The target is a mitochondrial glycoprotein family protein from rosids: MQKSAFQGNILRLIRNEIDYELDHSPPLQPPSSFGPFTIDERPGEQWISLRRRFGEKEEIKIEATMFDKSVPTSKSTRTEPEYILHITFIVNISKVGSNEALEIMCSAWPNTIEISKLCLRKSDKSSPSAYGGPEFEELDDSLQDALYQFLEERGISDDFAVLLHQYMKNKGKCEYVRWMESVKSYVEQK

The starting design is a 90-residue minibinder: RRRRRRRRDGDFFDSERLEEIADILQELNYDLLRARLRYDDEEGQRELEEVLNRVRYYFRKLQGGDPDAIDLFEDAVDEFRQILEELLRQ

Computed backbone of the complex, before any changes:
């Protein structure tokens, strides 16, 4: 009796939270694509994959994790910062018939893309590259600009960052509601 | 047996130290995503993500001024790297 009354209160609080989320800021049905990319998303996972073809020979795969909270670097942090959310992602560009792929390590800030590093990777697992290249910021400015243009031509631009942030915010709502439903089901079972 | 840390020498978790710790976390984020790109081992990928979530949790504790989380953060990073190493051997 006392135990079931306690469980009833937990269930009421969980139901109220779910109802609040659904009434106040309901998650939207996520799209299956945005821009030129098809989205592969699995419920319960904290990442998504995007893919497209570009031209006749390029296959592009993007792996992106859900939001991380980030403190701005020392250059951008002067006052107590509001957490700045970013999305970590890697762009993998492979060519049909090649055993090499270009991996571009990136962050999506709320409305801009940042490249952190480039790697050329062979498909075999055991190749420790002898030289991993310089830091991206050490590259010539014209080369940096060309690499950003290269991504933009493939649909990976500041607009992509906006779309990815919108998608991940919605995925966060979906995952939270799903998690609460799972907790509710656990408490309800006999 | 508990241990008491020194807290009086000021900037135990100043912005420079937090920036270094954030760089470690970002490296692990990329390692997880590379594992997804390169390997078809969903169980291994899930194990990496679970440990990375603990690294993220301890990082947030450090940002919040809880210096006791540093050892737990480092332990989780080591665990992540061990799992990654095992995945690379397969």
């Amino acid at each position: 009796m006392q135990k079931s009354a306690f469980q009833g209160n937990i269930l009421r609080l969980i139901r109220n939270e779910i109802d609040y989320e659904l009434d106040h800021s309901p998650p939207l049905q996520p799209p299956s694509s945005f821009g030129p990319f098809t989205i592969d998303e699995r419920p319960g996972e904290q990442w998504i994959s995007l893919r497209r073809r570009f031209g006749e020979k390029e296959e592009i795969k993007i792996e992106a994790t859900m939001f991380d909270k980030s403190v701005p670097t020392s250059k951008s942090t002067r006052t107590e910062p509001e957490y700045i959310l970013h999305i970590t992602f890697i762009v993998n560009i492979s060519k049909v018939g090649s055993n090499e792929a270009l991996e571009i390590m990136c962050s999506a800030w709320p409305n801009t893309i940042e490249i952190s590093k480039l790697c050329l990777r062979k498909s075999d697992k055991s190749s420790p590259s002898a030289y991993g290249g310089p830091e991206f910021e050490e590259l010539d400015d014209s080369l940096q600009d060309a690499l950003y243009q290269f991504l933009e031509e493939r649909g990976i631009s500041d607009d992509f960052a906006v779309l990815l942030h919108q998608y991940m915010k919605n995925k966060g709502k979906c995952e939270y509601v799903r998690w609460m439903e799972s907790v509710k089901s656990y408490v309800e079972q006999k | 047996r508990r241990r008491r840390r020194r807290r009086r020498d000021g900037d135990f978790f100043d912005s420079e130290r937090l920036e270094e710790i954030a760089d470690i976390l970002q490296e692990l984020n990329y390692d997880l995503l590379r594992a997804r790109l390169r390997y078809d081992d969903e169980e291994g990928q899930r194990e990496l993500e679970e440990v990375l979530n603990r690294v993220r949790y301890y990082f947030r504790k450090l940002q919040g001024g809880d210096p006791d989380a540093i050892d737990l953060f480092e332990d989780a990073v080591d665990e992540f790297r061990q799992i990654l190493e095992e995945l690379l051997r397969q």

All structures and effects on binding described here are computed predictions, not laboratory measurements.

## Round 1: Q26S, N29E, L33H

Each round edits the best binder so far, the parent. Its Gln26 and Asn29 hydrogen-bond to target Thr88 and Asp68 respectively, while Leu33 rests against target Glu63, Ala64, Thr88, Phe89 and Ile90. True or false: with Q26S, N29E and L33H, predicted binding stays about equal?

False; it is far worse, and the parent stays. No reliable pose emerges. Losing leucine's nonpolar packing may matter, but the replacements cannot be judged separately.

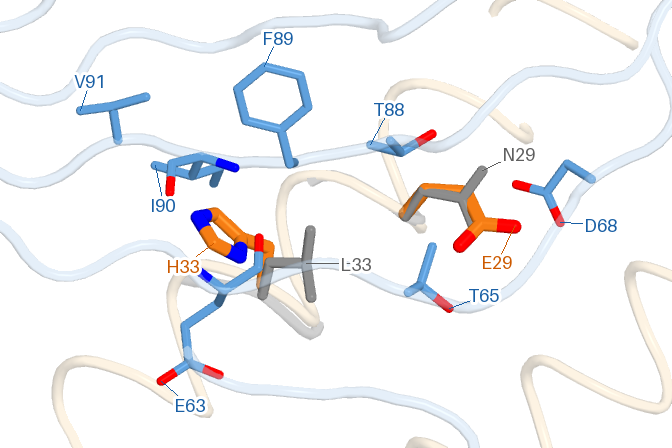
L33H and N29E, laid onto the parent's pose, near target Asp68, Thr88 and Ile90, with old side chains gray, new ones orange and target residues blue. The close-ups each come from a single predicted structure, whose polar contacts are dashed; the text counts only contacts that most of the models share.

## Round 2: Q26Y, Y30F, R36W

Binder Gln26 bonds to target Thr88, Tyr30 to target Ser116 and the Cys106 backbone, and Arg36 to target Ser49 and Glu63. Might Q26Y, Y30F and R36W make a weaker binder?

Yes, far weaker in prediction, so we drop them. The binder cannot be placed with confidence, perhaps because several polar bonds are disturbed at once.

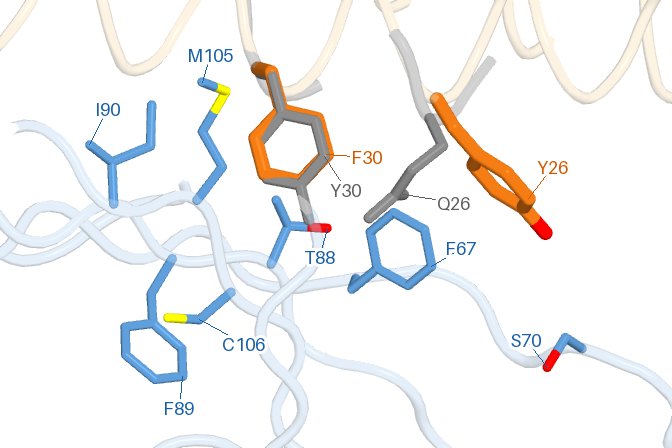
Y30F and Q26Y near target Thr88, Met105 and Cys106.

## Round 3: L33R, R38Q, E42D

Binder Leu33 lies on the target's strands, while Arg38 and Glu42 form salt bridges with target Glu103 and Arg42. Do L33R, R38Q and E42D lose or gain affinity?

They lose a great deal of predicted affinity and are discarded. The pose is uncertain, though a charge in leucine's close-packed site is a plausible cost.

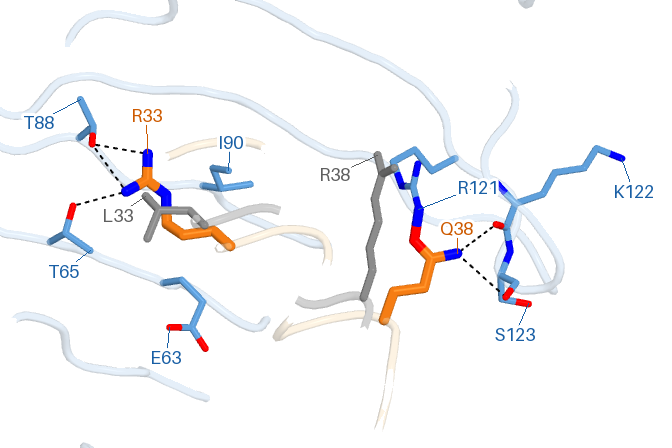
L33R and R38Q near target Glu63, Ile90 and Arg121.

## Round 4: Y30H, F59Y, Q63S

Besides hydrogen bonding, binder Tyr30 covers target Thr88, Ile90 and Met105. Phe59 has no lasting contact, and Gln63 grazes target Val71 and Tyr83. Which word fits binding after Y30H, F59Y and Q63S: stronger or weaker?

Weaker, as modelled, so the parent stands. His30 keeps the packing and backbone bond but loses target Ser116. Tyr59 skims the target, and Ser63 has no regular partner. Histidine's shorter reach may be responsible, although contacts also change elsewhere.

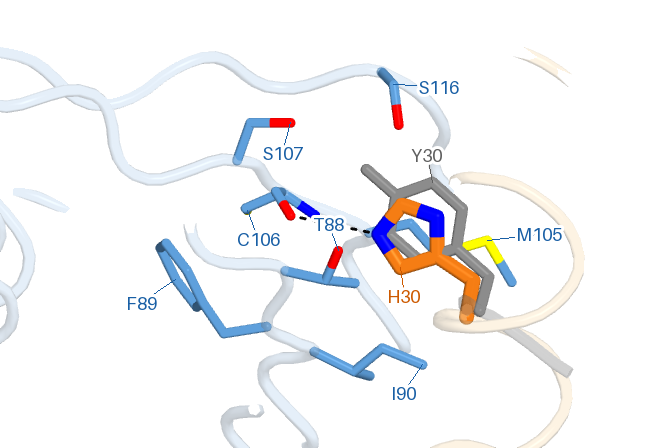
Y30H near target Met105, Cys106 and Ser116.

## Round 5: Q26L, L32I, L33Y

Binder Gln26 bonds to target Thr88, Leu32 leans on target Trp47, and Leu33 sits against the strands. Is it true that Q26L, L32I and L33Y leave binding about equal?

No; computed binding is far worse, and none is kept. There is no trustworthy pose to inspect, but tyrosine may be too bulky for position 33.

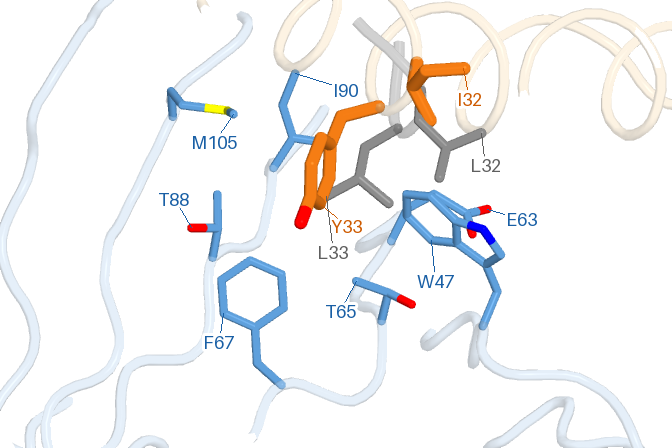
L33Y and L32I near target Trp47, Thr88 and Ile90.

## Round 6: L37M

Binder Leu37 touches target Lys61, Glu63, Ile90 and Asn92. Can you tell me whether L37M weakens binding?

It is predicted to be about equivalent, and the parent stays. Met37 meets the same neighbours, suggesting that either nonpolar side chain can fill this space.

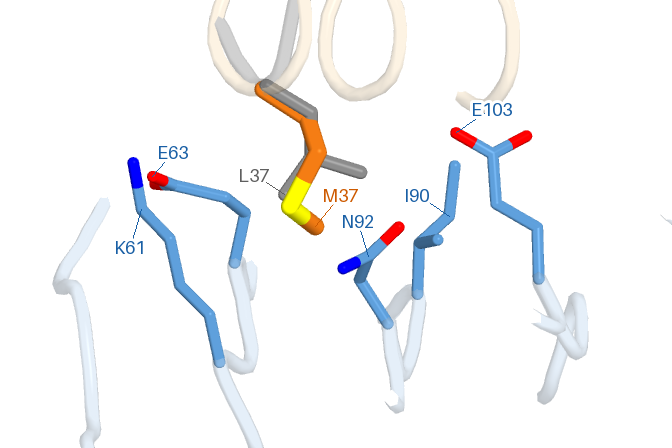
L37M near target Lys61, Ile90 and Asn92.

## Round 7: R36W

Binder Arg36 lies against target Trp47, hydrogen-bonds to Ser49 and forms a salt bridge with Glu63. Does R36W alone lose or gain affinity?

It loses heavily in prediction and is dropped. No dependable pose remains. Tryptophan has neither arginine's charge nor its flexible reach, which probably suit this patch. This replacement could by itself account for round 2.

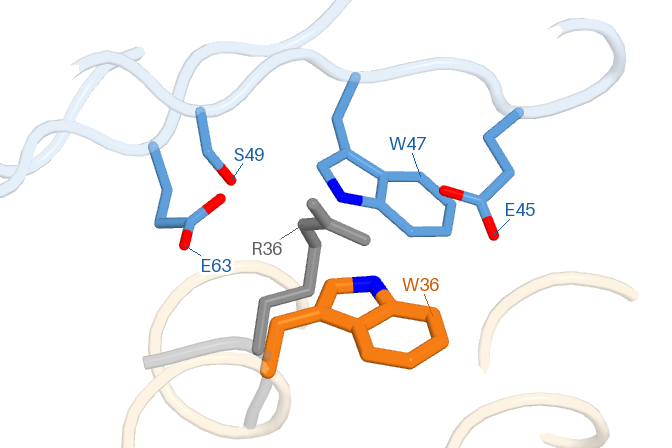
R36W near target Trp47, Ser49 and Glu63.

## Round 8: L33Y, R36M, E49N

Binder Leu33 and Arg36 both meet target Glu63, while Glu49 touches target Trp47 and bonds to the Gln46 backbone. With L33Y, R36M and E49N, is binding stronger or weaker?

Far weaker, by computation, so we keep the parent. The pose is again unresolved. Methionine cannot form arginine's salt bridge, and tyrosine may crowd the strands, but neither effect is isolated.

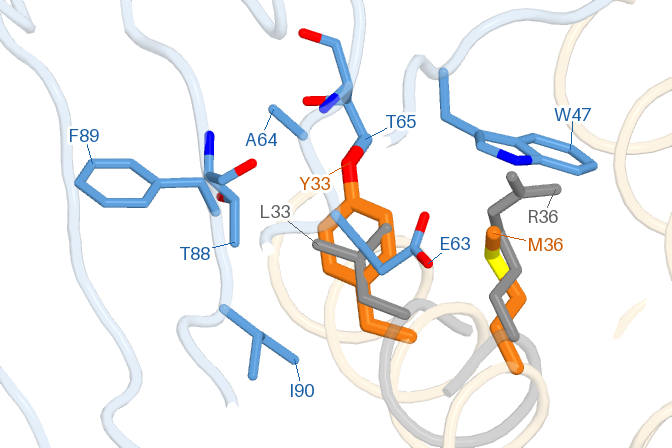
L33Y and R36M near target Trp47, Glu63 and Ile90.

## Round 9: Q26E, L37M, F59Y

Binder Gln26 bonds to target Thr88, Leu37 sits by target Ile90, and Phe59 has no stable partner. True or false: the Q26E, L37M and F59Y variant roughly matches the parent?

True for predicted binding, and the parent remains. Glu26 loses the Thr88 bond, Met37 also reaches target Ile62, and Tyr59 brushes target Lys69. The lost bond may be dispensable, or offset by gains such as a salt bridge from binder Arg36 to target Glu45.

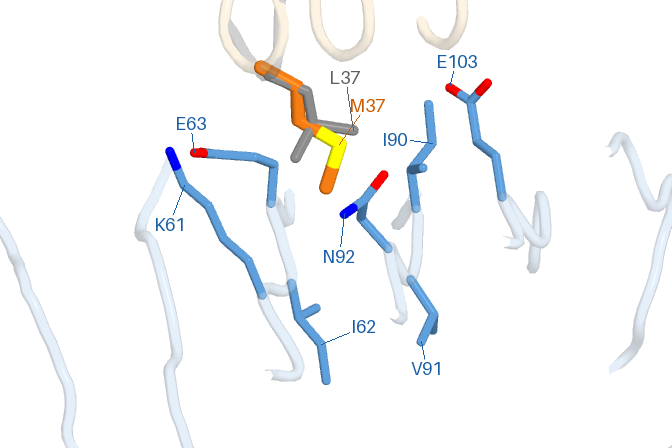
L37M near target Lys61, Ile62 and Ile90.

## Round 10: R34G

Binder Arg34 rests on target Ile90 and Glu103. Would you expect R34G to weaken binding?

Modelled binding is about equivalent, and the replacement is not adopted. Gly34 only grazes Ile90, so the arginine's contacts seem to contribute little in this parent.

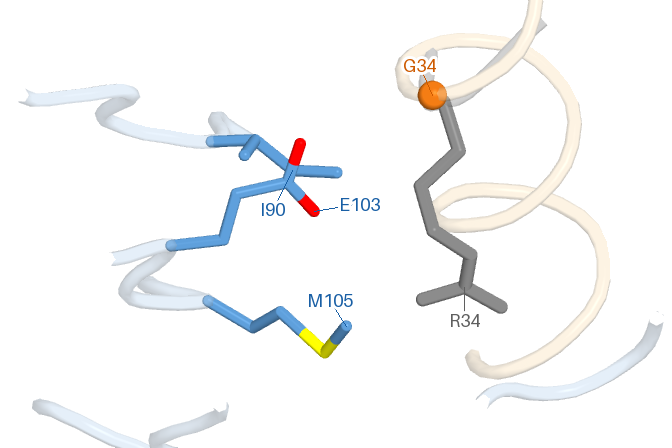
R34G near target Ile90, Glu103 and Met105.

## Round 11: R38Y

Binder Arg38 pairs with target Glu103 and lies against target Arg121, another positive residue. Does R38Y bring a loss or a gain in affinity?

A predicted gain, and this variant becomes the parent. Tyr38 hydrogen-bonds to target Asn92 and Glu103 while still resting on Arg121. The pose shifts, and binder Arg34 now forms a salt bridge with Glu103, though it too nears Arg121. A neutral ring probably eases repulsion at position 38 while its hydroxyl supplies polar bonds.

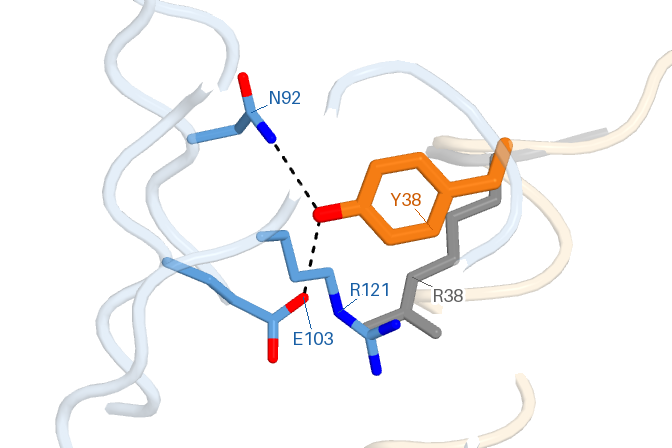
R38Y near target Asn92, Glu103 and Arg121.

## Round 12: R5Y

Binder Arg5 sits in a loop without persistent target contact. Which would you pick for R5Y: stronger or weaker?

Neither; predicted binding is about equal, and the parent stays. Tyr5 also finds no lasting partner, which likely explains the indifference.

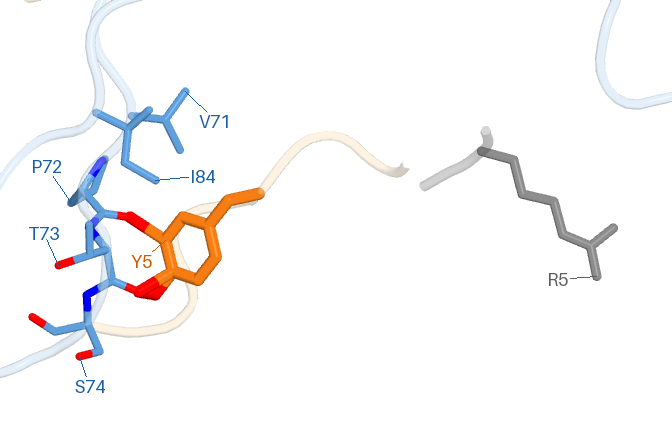
R5Y, with the parent laid onto the new pose, alongside target Val71, Pro72 and Thr73.

## Round 13: R4N

In the same binder loop, Arg4 touches target Tyr148. Suppose I claim that R4N binds about as well as the parent: true or false?

True, as computed, so the parent is retained. Asn4 gives up the contact, suggesting that it was worth little.

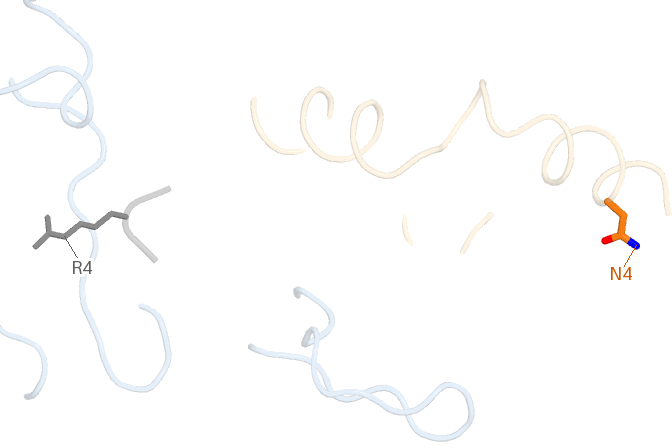
R4N, with the parent laid onto the new pose and no target residue close enough to draw.

## Round 14: Y30F

Binder Tyr30 covers target Thr88, Ile90 and Met105 and hydrogen-bonds to Ser116. Might Y30F, which removes only the hydroxyl, make a weaker binder?

Yes, weaker in prediction, and tyrosine stays. Phe30 preserves the packing but loses the bond. The pose shifts, costing contacts with target Asp68 and Ser70, so the hydroxyl may help position the binder.

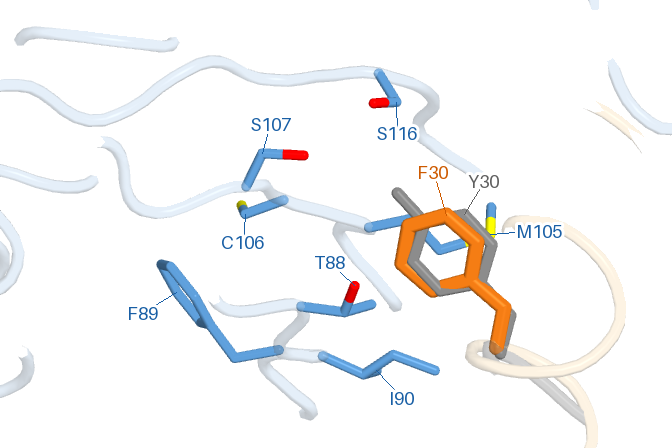
Y30F near target Thr88, Met105 and Ser116.

## Round 15: A22G, E49S, Y57L

Binder Glu49 bonds to the backbone of target Gln46 and touches Trp47, whereas Ala22 and Tyr57 have no regular target partners. Do A22G, E49S and Y57L lose or gain affinity?

They gain predicted affinity, and all pass into the new parent. Binder Ser49 keeps only the Trp47 contact, Gly22 skims target Lys69, and Leu57 stays unengaged. Binder Arg36 also loses a salt bridge to target Glu45. These contacts do not explain the gain, and no single replacement can take the credit.

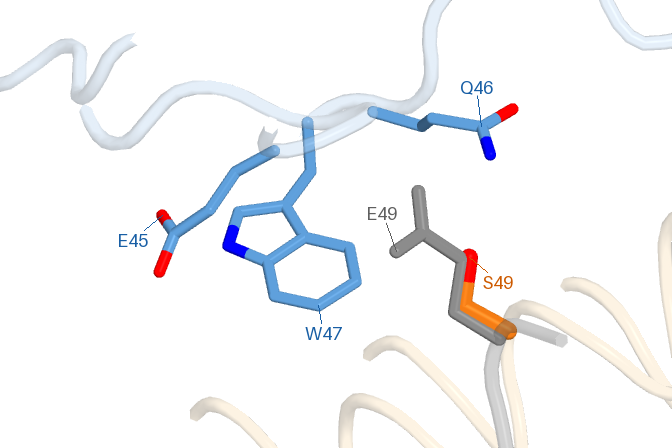
E49S near target Glu45, Gln46 and Trp47.

## Round 16: Y30F, L37M, V51I

Binder Tyr30 bonds to target Cys106 and Ser116, Leu37 meets target Glu63, Ile90 and Asn92, and Val51 makes no sustained contact. After Y30F, L37M and V51I, is binding stronger or weaker?

Neither; it is modelled as about equal, and the parent holds. Phe30 now packs against Cys106 and Ser116, while Met37 adds target Lys61 and Ile62. The extra packing may compensate for the missing hydroxyl.

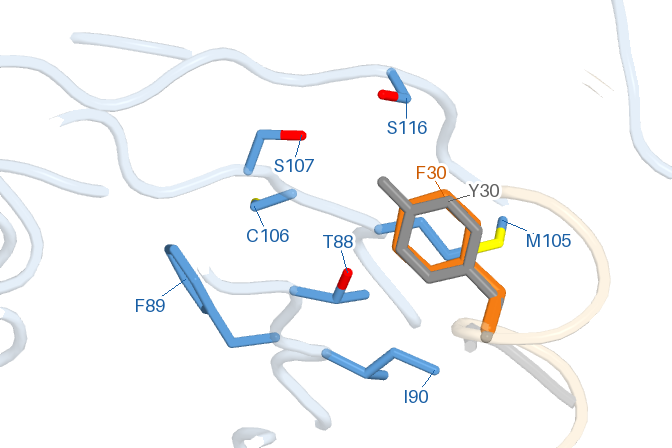
Y30F near target Ile90, Cys106 and Ser116.

## Round 17: Y30F, R56K, E74R

Binder Tyr30 has those same bonds, Arg56 leans on target Asp68, and Glu74 lacks a settled target partner. True or false: Y30F, R56K and E74R leave binding about equal?

False; predicted binding is worse, so we discard them. Phe30 loses the bonds without any added packing, Lys56 still touches Asp68, and Arg74 remains unengaged. In light of round 14, the missing hydroxyl is the likeliest cause.

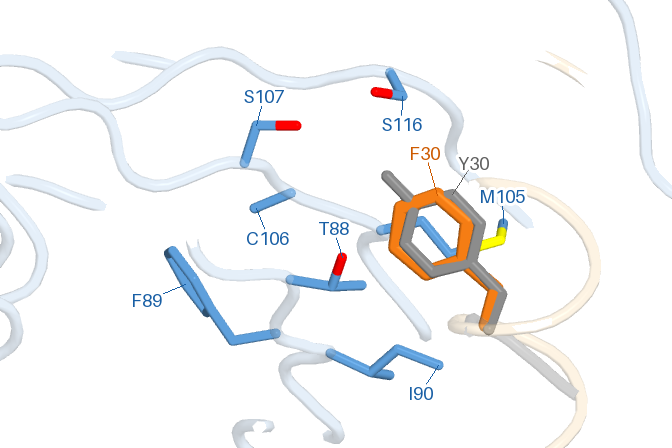
Y30F near target Thr88, Ile90 and Met105.

## Round 18: Q26R, Y38H, Q63F

Binder Gln26 hydrogen-bonds to target Thr88, Tyr38 to target Asn92 and Glu103, and Gln63 to the backbone of target Ser70. Would you say Q26R, Y38H and Q63F lose or gain affinity?

They lose much computed affinity and are not kept. Arg26 merely brushes target Ser116, His38 holds only Glu103, and Phe63 has no lasting contact. The combined loss of hydrogen bonds, and of packing against target Arg121, probably explains the fall.

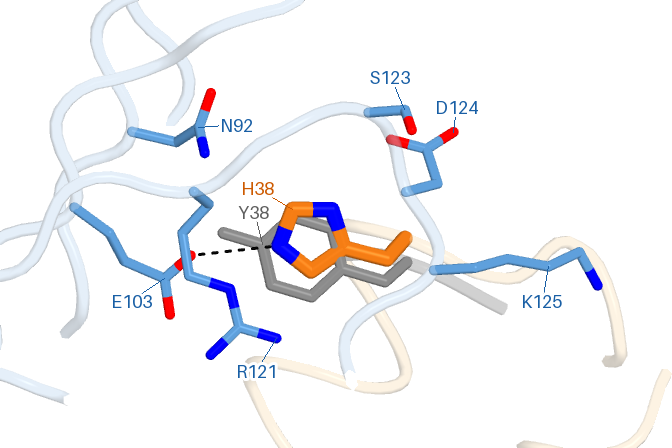
Y38H near target Asn92, Glu103 and Arg121.

## What does this target want?

The best design carries A22G, R38Y, E49S and Y57L, and is predicted to bind far better than the start, with a confidently modelled interface: RRRRRRRRDGDFFDSERLEEIGDILQELNYDLLRARLYYDDEEGQRELSEVLNRVRLYFRKLQGGDPDAIDLFEDAVDEFRQILEELLRQ

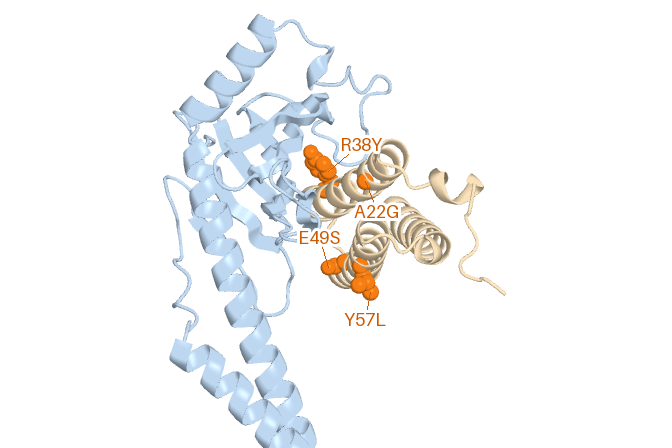
The whole final complex, with the target pale blue, the binder pale orange and side chains that differ from the start as orange spheres.

The predictions favor a binder whose second helix lies across the target's strands. They prefer tyrosine at position 30, packing on target Thr88, Ile90 and Met105 while bonding to Cys106 and Ser116. Position 36 suits arginine, which engages target Trp47, Ser49 and Glu63, and position 38 suits a neutral tyrosine among target Asn92, Glu103 and Arg121. Leucine appears important at 33, although it was only ever replaced alongside other residues, and either leucine or methionine serves at 37.

Around this core, binder Leu32, Gln45 and Ser49 gather on target Trp47, while Gln26, Asn29, Glu42, Asn53 and Gln63 add polar links. Binder positions 4, 5 and 34 tolerate the replacements tried. The predictions argue against tryptophan at 36, against removing the hydroxyl at 30 without compensating packing, and, more tentatively, against bulky or polar residues at 33.